# Side-chain swaps in a minibinder for a Treponema HPt domain

The target is an HPt domain-containing protein from Treponema sp.

Target sequence: MDLCETLATINVDIEEALGRFMGNKDLLVMMYKKMPDSINKNKDIIPDIQAGNIDAAIQKAHTLKGNMGNLSIKPMYEAYAKITEQLRAGDTAGATEGVNAIQDYQNKLLEILANC

Starting binder: DRLSPEEFRFARILLEMLVEEARSNGLSPENARKLRRLVRKMQAGRGSFTRADFNELIRIVRQ

Modelled complex:
């Protein structure tokens, strides 16, 4: 299976993403391949929460929400959208739970992108 | 040449994602400067963001 077909098996809405990219599959694939770096640079949200750096945690969650939404990676978009709102509302326990809950999906996505 | 609404939405997605990449030191200083100019033109509206700007954005994405 090509990358887009594989991503579709883990609830990435490839039809929506291709529509946003005006059918430019090559550019869409290039943007998916940038996501491991983006995820790695923004993944340490819980350490920021624990240090009291809530604005930094919000910035990381919001960045992941935006990138995942633009590429139609639905489970991560929904997770980081909720985490962002939880952090803005001061619900750090809920945000921590949300970060932990999305990790298995996020690791599966990273495994797929590493093999492409 | 003026972009269609669909092309402008696509350009906005690419620009948003590249700005985040630049924030984390993912782009050269030259490309970061070009992105800042492109952001200003996009904020001015679809009429300000030209096909040449779109082609420049695509060139940066492909680097």
């Amino acid at each position: 299976m090509d990358l887009c077909e594989t991503l579709a098996t883990i609830n990435v809405d490839i039809e929506e993403a291709l529509g946003r990219f005006m059918g430019n599959k090559d550019l869409l694939v290039m943007m998916y391949k940038k996501m491991p770096d983006s995820i790695n640079k923004n993944k340490d949200i819980i350490p920021d929460i624990q240090a009291g750096n809530i604005d930094a945690a919000i910035q990381k969650a919001h960045t992941l929400k935006g990138n995942m939404g633009n590429l139609s990676i639905k489970p991560m978009y929904e997770a980081y959208a909720k985490i962002t709102e939880q952090l803005r509302a001061g619900d750090t326990a809920g945000a921590t739970e949300g970060v932990n809950a999305i990790q298995d999906y996020q690791n599966k996505l990273l495994e797929i992108l590493a093999n492409c | 040449d003026r972009l269609s609404p669909e092309e402008f939405r696509f350009a906005r997605i690419l620009l948003e994602m590249l700005v985040e990449e630049a924030r984390s030191n993912g782009l050269s200083p030259e490309n970061a400067r070009k992105l800042r100019r492109l952001v200003r033109k996009m904020q001015a509206g679809r009429g300000s963001f030209t096909r040449a700007d779109f082609n420049e954005l695509i060139r940066i994405v492909r680097q």

Every structure and binding effect here is a computer prediction, presumably a reasonable guess but never a measurement.

## Step 1: E20R, E21Y, R23I, S24T

Problem: Would these helix 1 swaps strengthen the grip of the parent, the best design so far?

Solution: No, predicted binding stays roughly level, so the parent is kept. Binder position 20 trades a hydrogen bond with target T63 for one with N67. Binder Y21 gives up the salt bridge to target K34, while T24 rests against target K41 and I23 still only grazes target Q59. Gains and losses may cancel.

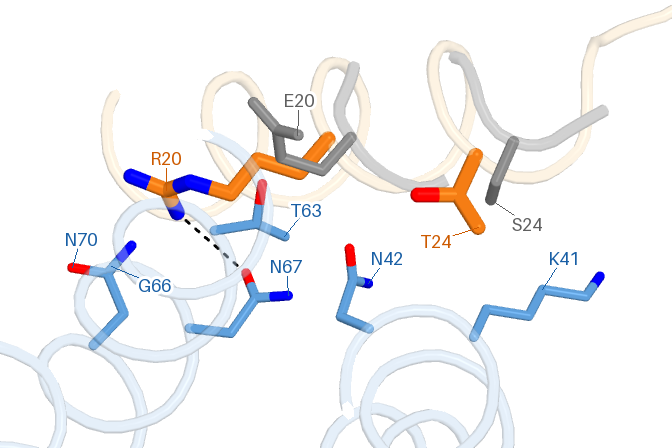
E20R and S24T near target K41, T63 and N67, with old side chains gray, new ones orange and target residues blue. Each close-up shows one of several predicted models, with close polar atoms joined by dashes; the text goes by what most predictions agree on, which may be fewer bonds.

## Step 2: F10V, I13W, M17H, I58M

Problem: True or false: this variant would outperform the parent.

Solution: False, it is predicted to underperform badly. The pose shifts, and bulky binder W13 takes over much of the target pocket that M17 filled, reaching M31, N67 and L71. Binder H17 keeps only target M31, and V10 loses target M22, N24 and L27. On helix 3, M58 still meets target L27. Tryptophan may displace the helix, but no swap is tested alone.

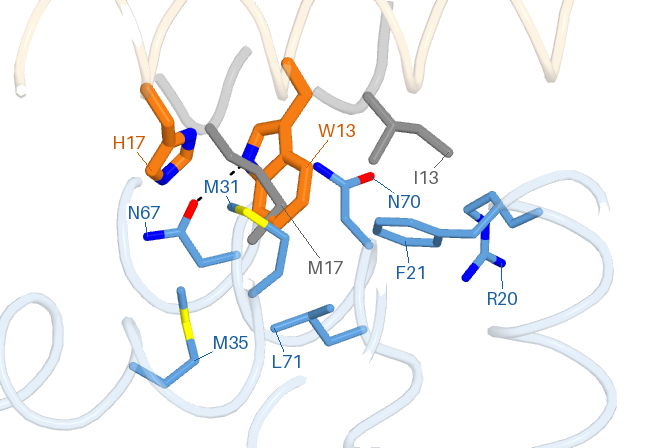
I13W and M17H beside target F21, M31, N67 and L71.

## Step 3: F10L, M17L, E20S, E21L

Problem: Would these swaps be a step backward?

Solution: No, they are a predicted step forward, and this becomes the parent. Binder L17 fills methionine's pocket among target M31, M35, N67, N70 and L71, while L10 keeps target F21 and M22. Small binder S20 hydrogen-bonds to target S38 and N67 instead of T63, and L21 lies against target K34, replacing the salt bridge. On helix 3, V61 gains target L27, M30 and M31. The helices may sit more snugly, though the credit belongs to the set.

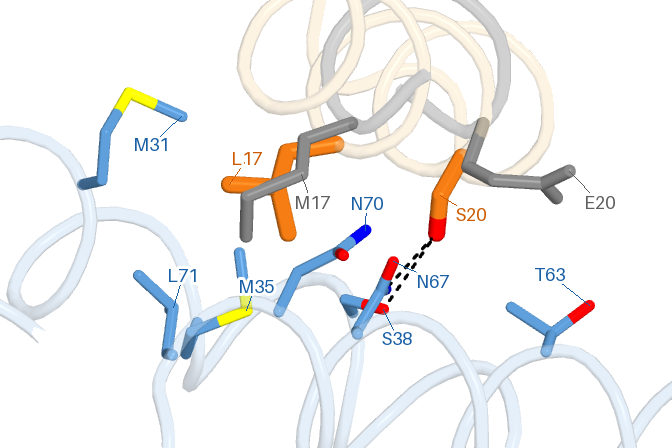
M17L and E20S among target M31, M35, S38 and N67.

## Step 4: L10I

Problem: Does L10I improve binding, or is it a liability?

Solution: It is predicted to be a serious liability. Binder I10 still touches target F21 and M22, though binder E7 loses M22. The contacts hardly explain so large a drop. Isoleucine branches close to the backbone, which may fit poorly here.

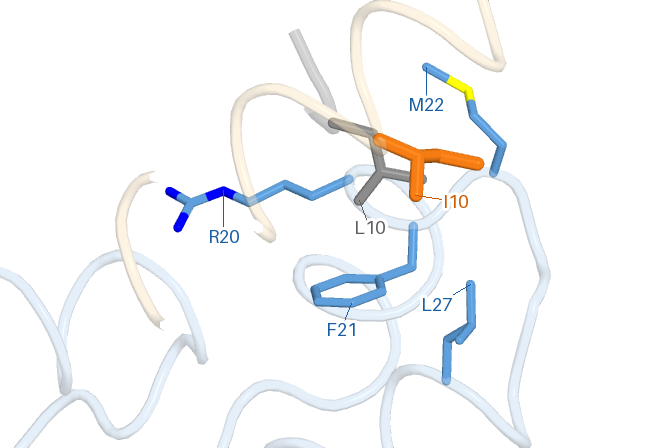
L10I beside target F21 and M22.

## Step 5: I13V

Problem: Would I13V tighten the binder's hold?

Solution: No, the predicted hold is about the same. Valine reaches target R20, F21 and N70 just as isoleucine does, so the extra carbon seems dispensable. The parent keeps I13.

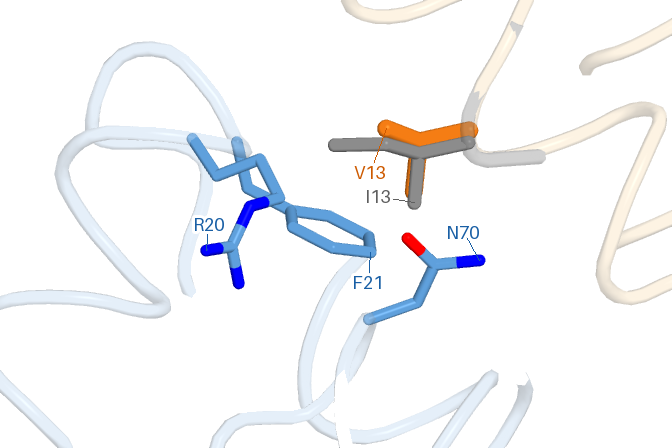
I13V against target R20, F21 and N70.

## Step 6: L14K, L18I, S24L, I58V

Problem: True or false: this variant would bind better than the parent.

Solution: False, it is predicted to do far worse, and the model cannot place it reliably. In the parent, binder L14 lies against target F21, L27 and M31, an oily patch where lysine's charge would be costly. That is a plausible cause, but the other swaps also alter positions facing target K34, K41 and L27.

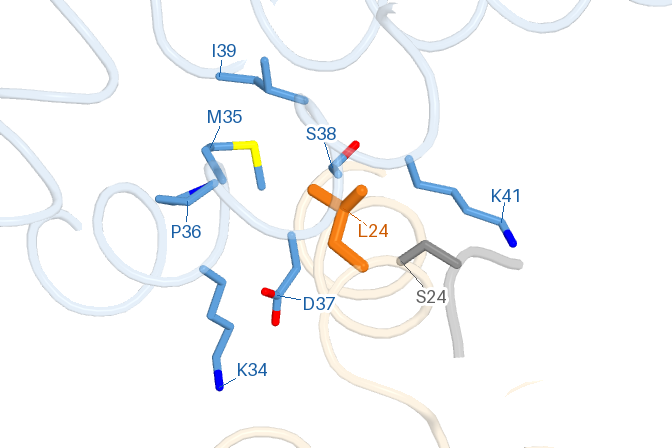
S24L, laid onto the parent's pose, near target D37, S38 and K41.

## Step 7: L18V

Problem: Would L18V set the binder back?

Solution: No, the prediction is more like standing still. Binder L18 only brushes target M31 and K34, and valine makes no lasting contact. Binder L21 gains target M35 while V61 loses target L27 and M30. Position 18 seems peripheral, and the parent stays.

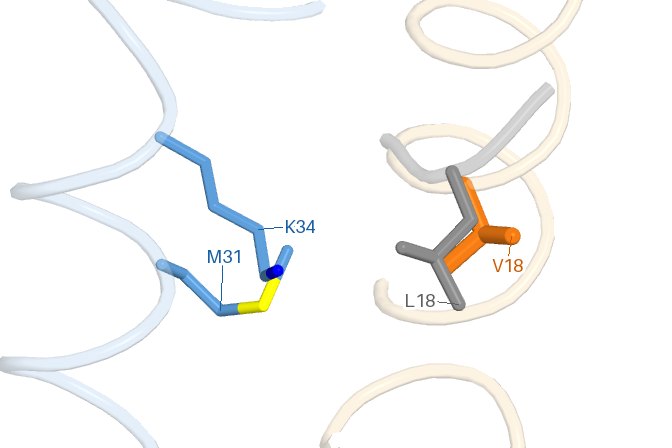
L18V near target M31 and K34.

## Step 8: L10Q, L14M, E16Y, L17F

Problem: Do these swaps help binding, or are they a liability?

Solution: They are a predicted liability. In a shifted pose, binder F17 turns toward target K34 and S38, leaving N67, N70 and L71. Binder Y16 bonds to the backbone of target H62 instead of to N70, and Q10 to that of target R20. Binder M14 loses target F21, and the helix's start lets go of target M22. The new hydrogen bonds apparently cannot repay the lost packing.

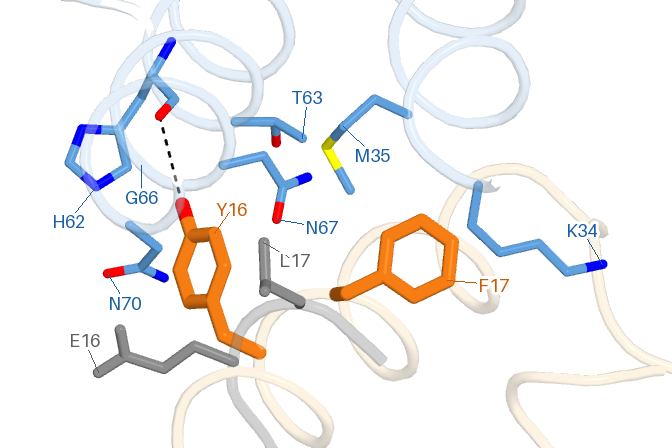
L17F and E16Y near target K34, M35, H62 and N67.

## Step 9: E6L

Problem: Would E6L strengthen the grip?

Solution: No, predicted binding hardly moves, and E6 is kept. Either side chain leans on target M22 near the start of helix 1. Binder R9 now sits close to the like-charged target R20, which might offset any hydrophobic gain.

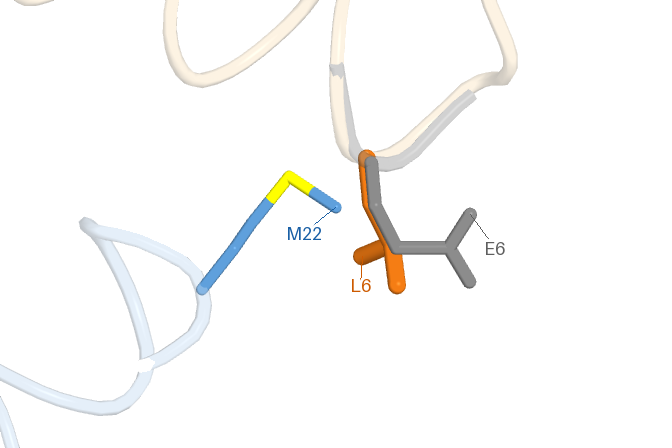
E6L beside target M22.

## Step 10: V61Y

Problem: True or false: V61Y would outperform the parent.

Solution: False, it is expected to underperform. Binder V61 nestles against target L27, M30 and M31, with a backbone hydrogen bond to K34. Tyrosine touches only M31 and K34, and binder L17 loses target M35 and N70. The ring may be too large, disturbing helix 1 as well.

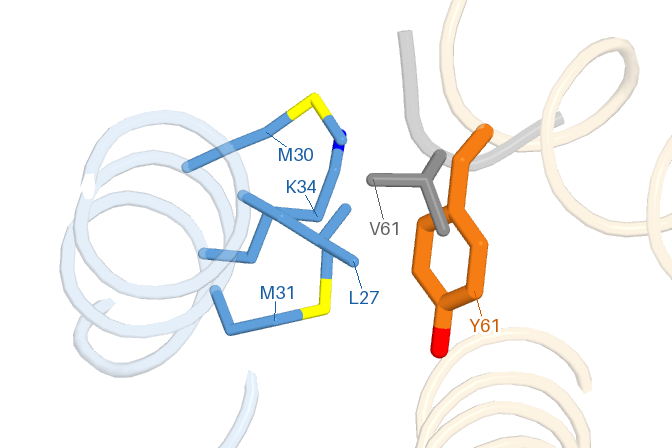
V61Y among target L27, M30, M31 and K34.

## Step 11: R62A

Problem: Would R62A be a step backward?

Solution: No, it is a predicted standstill, and R62 stays. At the end of helix 3, arginine rests on target M30, which alanine scarcely reaches. That contact seems to contribute little.

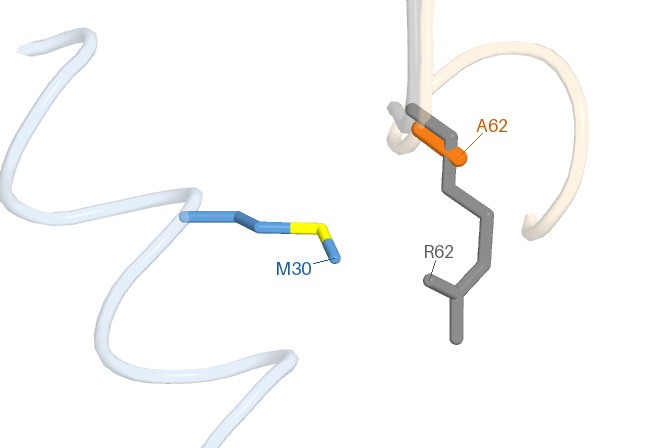
R62A next to target M30.

## Step 12: E6V, I13L, S20Y, L21E

Problem: Do these swaps improve binding or harm it?

Solution: They are predicted to harm it greatly. Binder Y20 lies across target T63, G66 and N67 without serine's hydrogen bonds. Binder L13 loses target N70, L17 loses target M35, and V6 keeps target M22. Binder E21 restores the salt bridge to target K34 without rescuing the set. Poorer seating of helix 1 may be responsible.

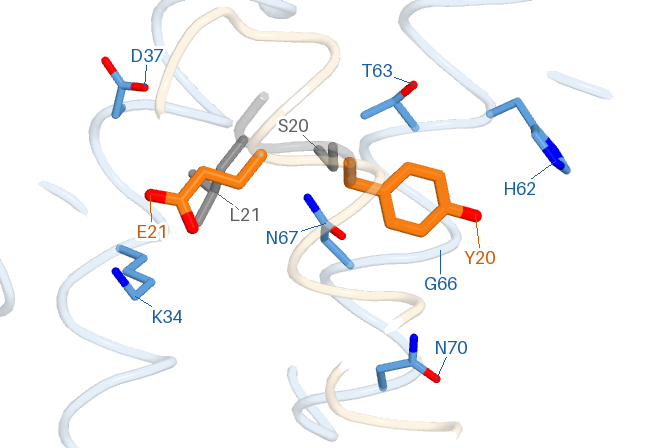
S20Y and L21E near target K34, T63, G66 and N67.

## Step 13: I13E

Problem: Would I13E strengthen the binder's hold?

Solution: No, it sharply weakens the predicted hold. Glutamate loses target F21 and forms no salt bridge with target R20. Binder E16 also loses its hydrogen bond to target N70, and L17 slips from target M35. Since valine is tolerated, position 13 probably needs a nonpolar surface against F21.

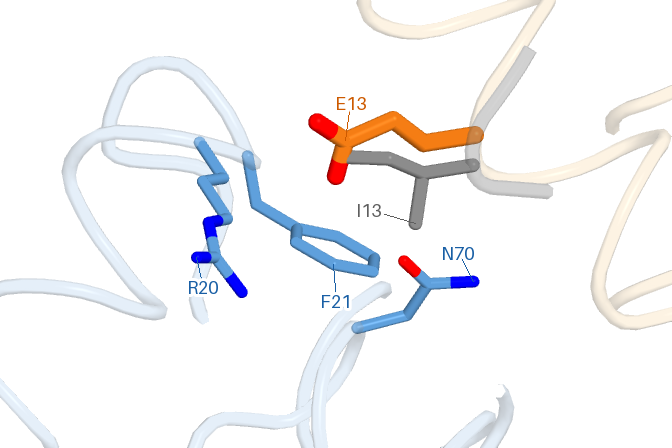
I13E near target R20, F21 and N70.

## Step 14: L10Q, L17H, L21I, I58R

Problem: True or false: this variant would beat the parent.

Solution: False, it is predicted to fall far behind, with no dependable binding position. Polar or charged groups replace binder L10, L17 and I58, which cover target F21, the M31 pocket and L27 respectively. Losing that hydrophobic cover is a likely cause, though the swaps, including L21I by target K34, cannot be separated.

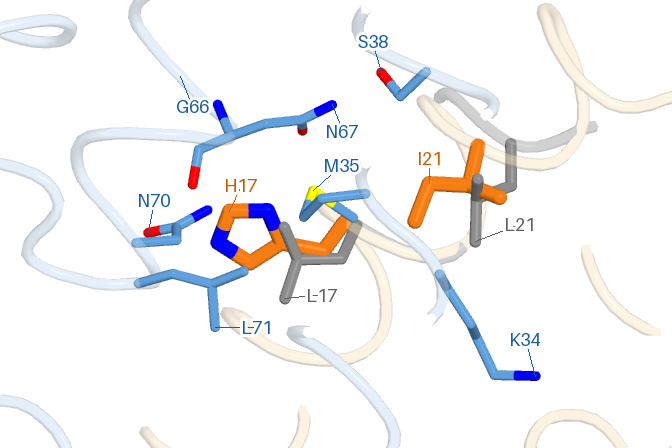
L17H and L21I, laid onto the parent's pose, near target K34, M35 and L71.

## Step 15: S24A

Problem: Would S24A set the binder back?

Solution: No, it is a predicted advance and becomes the parent. Near the end of helix 1, alanine keeps serine's contact with target K41 and adds D37, while binder L21 gains target M35. Alanine favors helices and has no hydroxyl to satisfy, which may let this end settle closer.

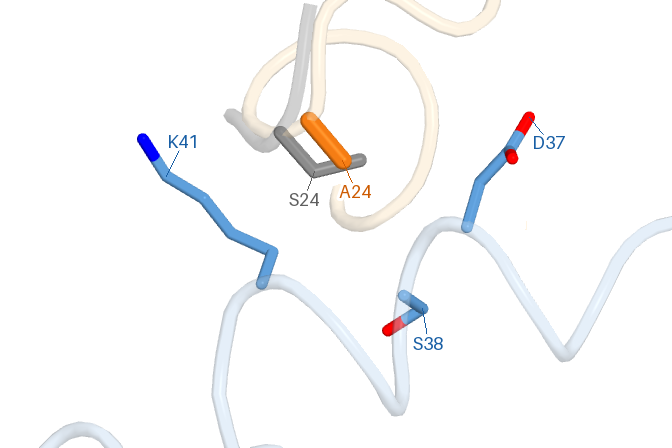
S24A beside target D37, S38 and K41.

## Step 16: E6I, I13L, L17T, R62L

Problem: Do these swaps improve binding, or are they a liability?

Solution: They are a liability in the prediction. Short, polar binder T17 keeps only target M31, and S20 loses its bond to target S38. Binder L13 loses target R20, while I6 holds target M22. Binder L62 gains target L27 but forfeits this parent's salt bridge to target D26. The underfilled pocket is a plausible, unisolated cause.

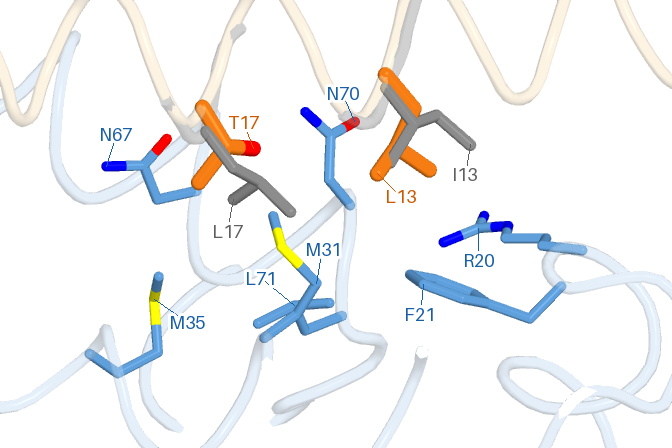
L17T and I13L near target F21, M31, M35 and N70.

## What this target wants

The best design comes from step 15 and carries F10L, M17L, E20S, E21L and S24A.

Final binder: DRLSPEEFRLARILLELLVSLARANGLSPENARKLRRLVRKMQAGRGSFTRADFNELIRIVRQ

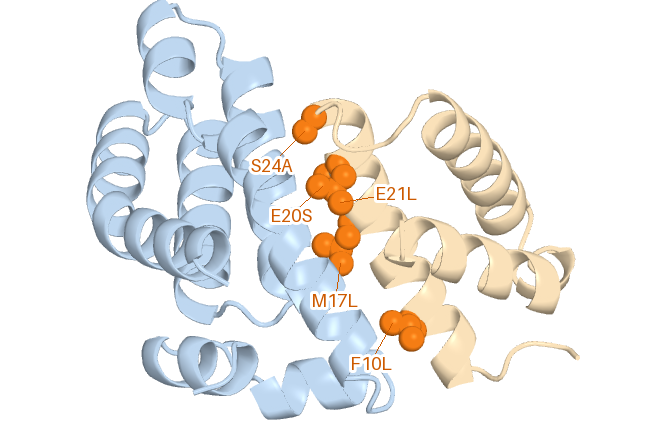
The final complex, with the target pale blue, the binder pale orange and changed side chains as orange spheres.

The predictions favor a hydrophobic stripe along binder helix 1: leucine at 10 against target F21 and M22, isoleucine or valine at 13 against F21, leucine at 14 against F21 and M31, and leucine at 17 in the pocket lined by M31, M35 and L71.

Further along, they favor binder S20 bonding to target S38 and N67, with L21 against target K34, although both arrive in a group. Alanine at 24, beside target D37 and K41, helps on its own. On helix 3, binder I58 and compact V61 cover the patch around target L27. Binder positions 6, 18 and 62 tolerate the single swaps tried.

The clearest things to avoid are isoleucine at 10, glutamate at 13 and tyrosine at 61. Grouped swaps also caution against charge at 14 or 58, and polar or aromatic side chains at 17.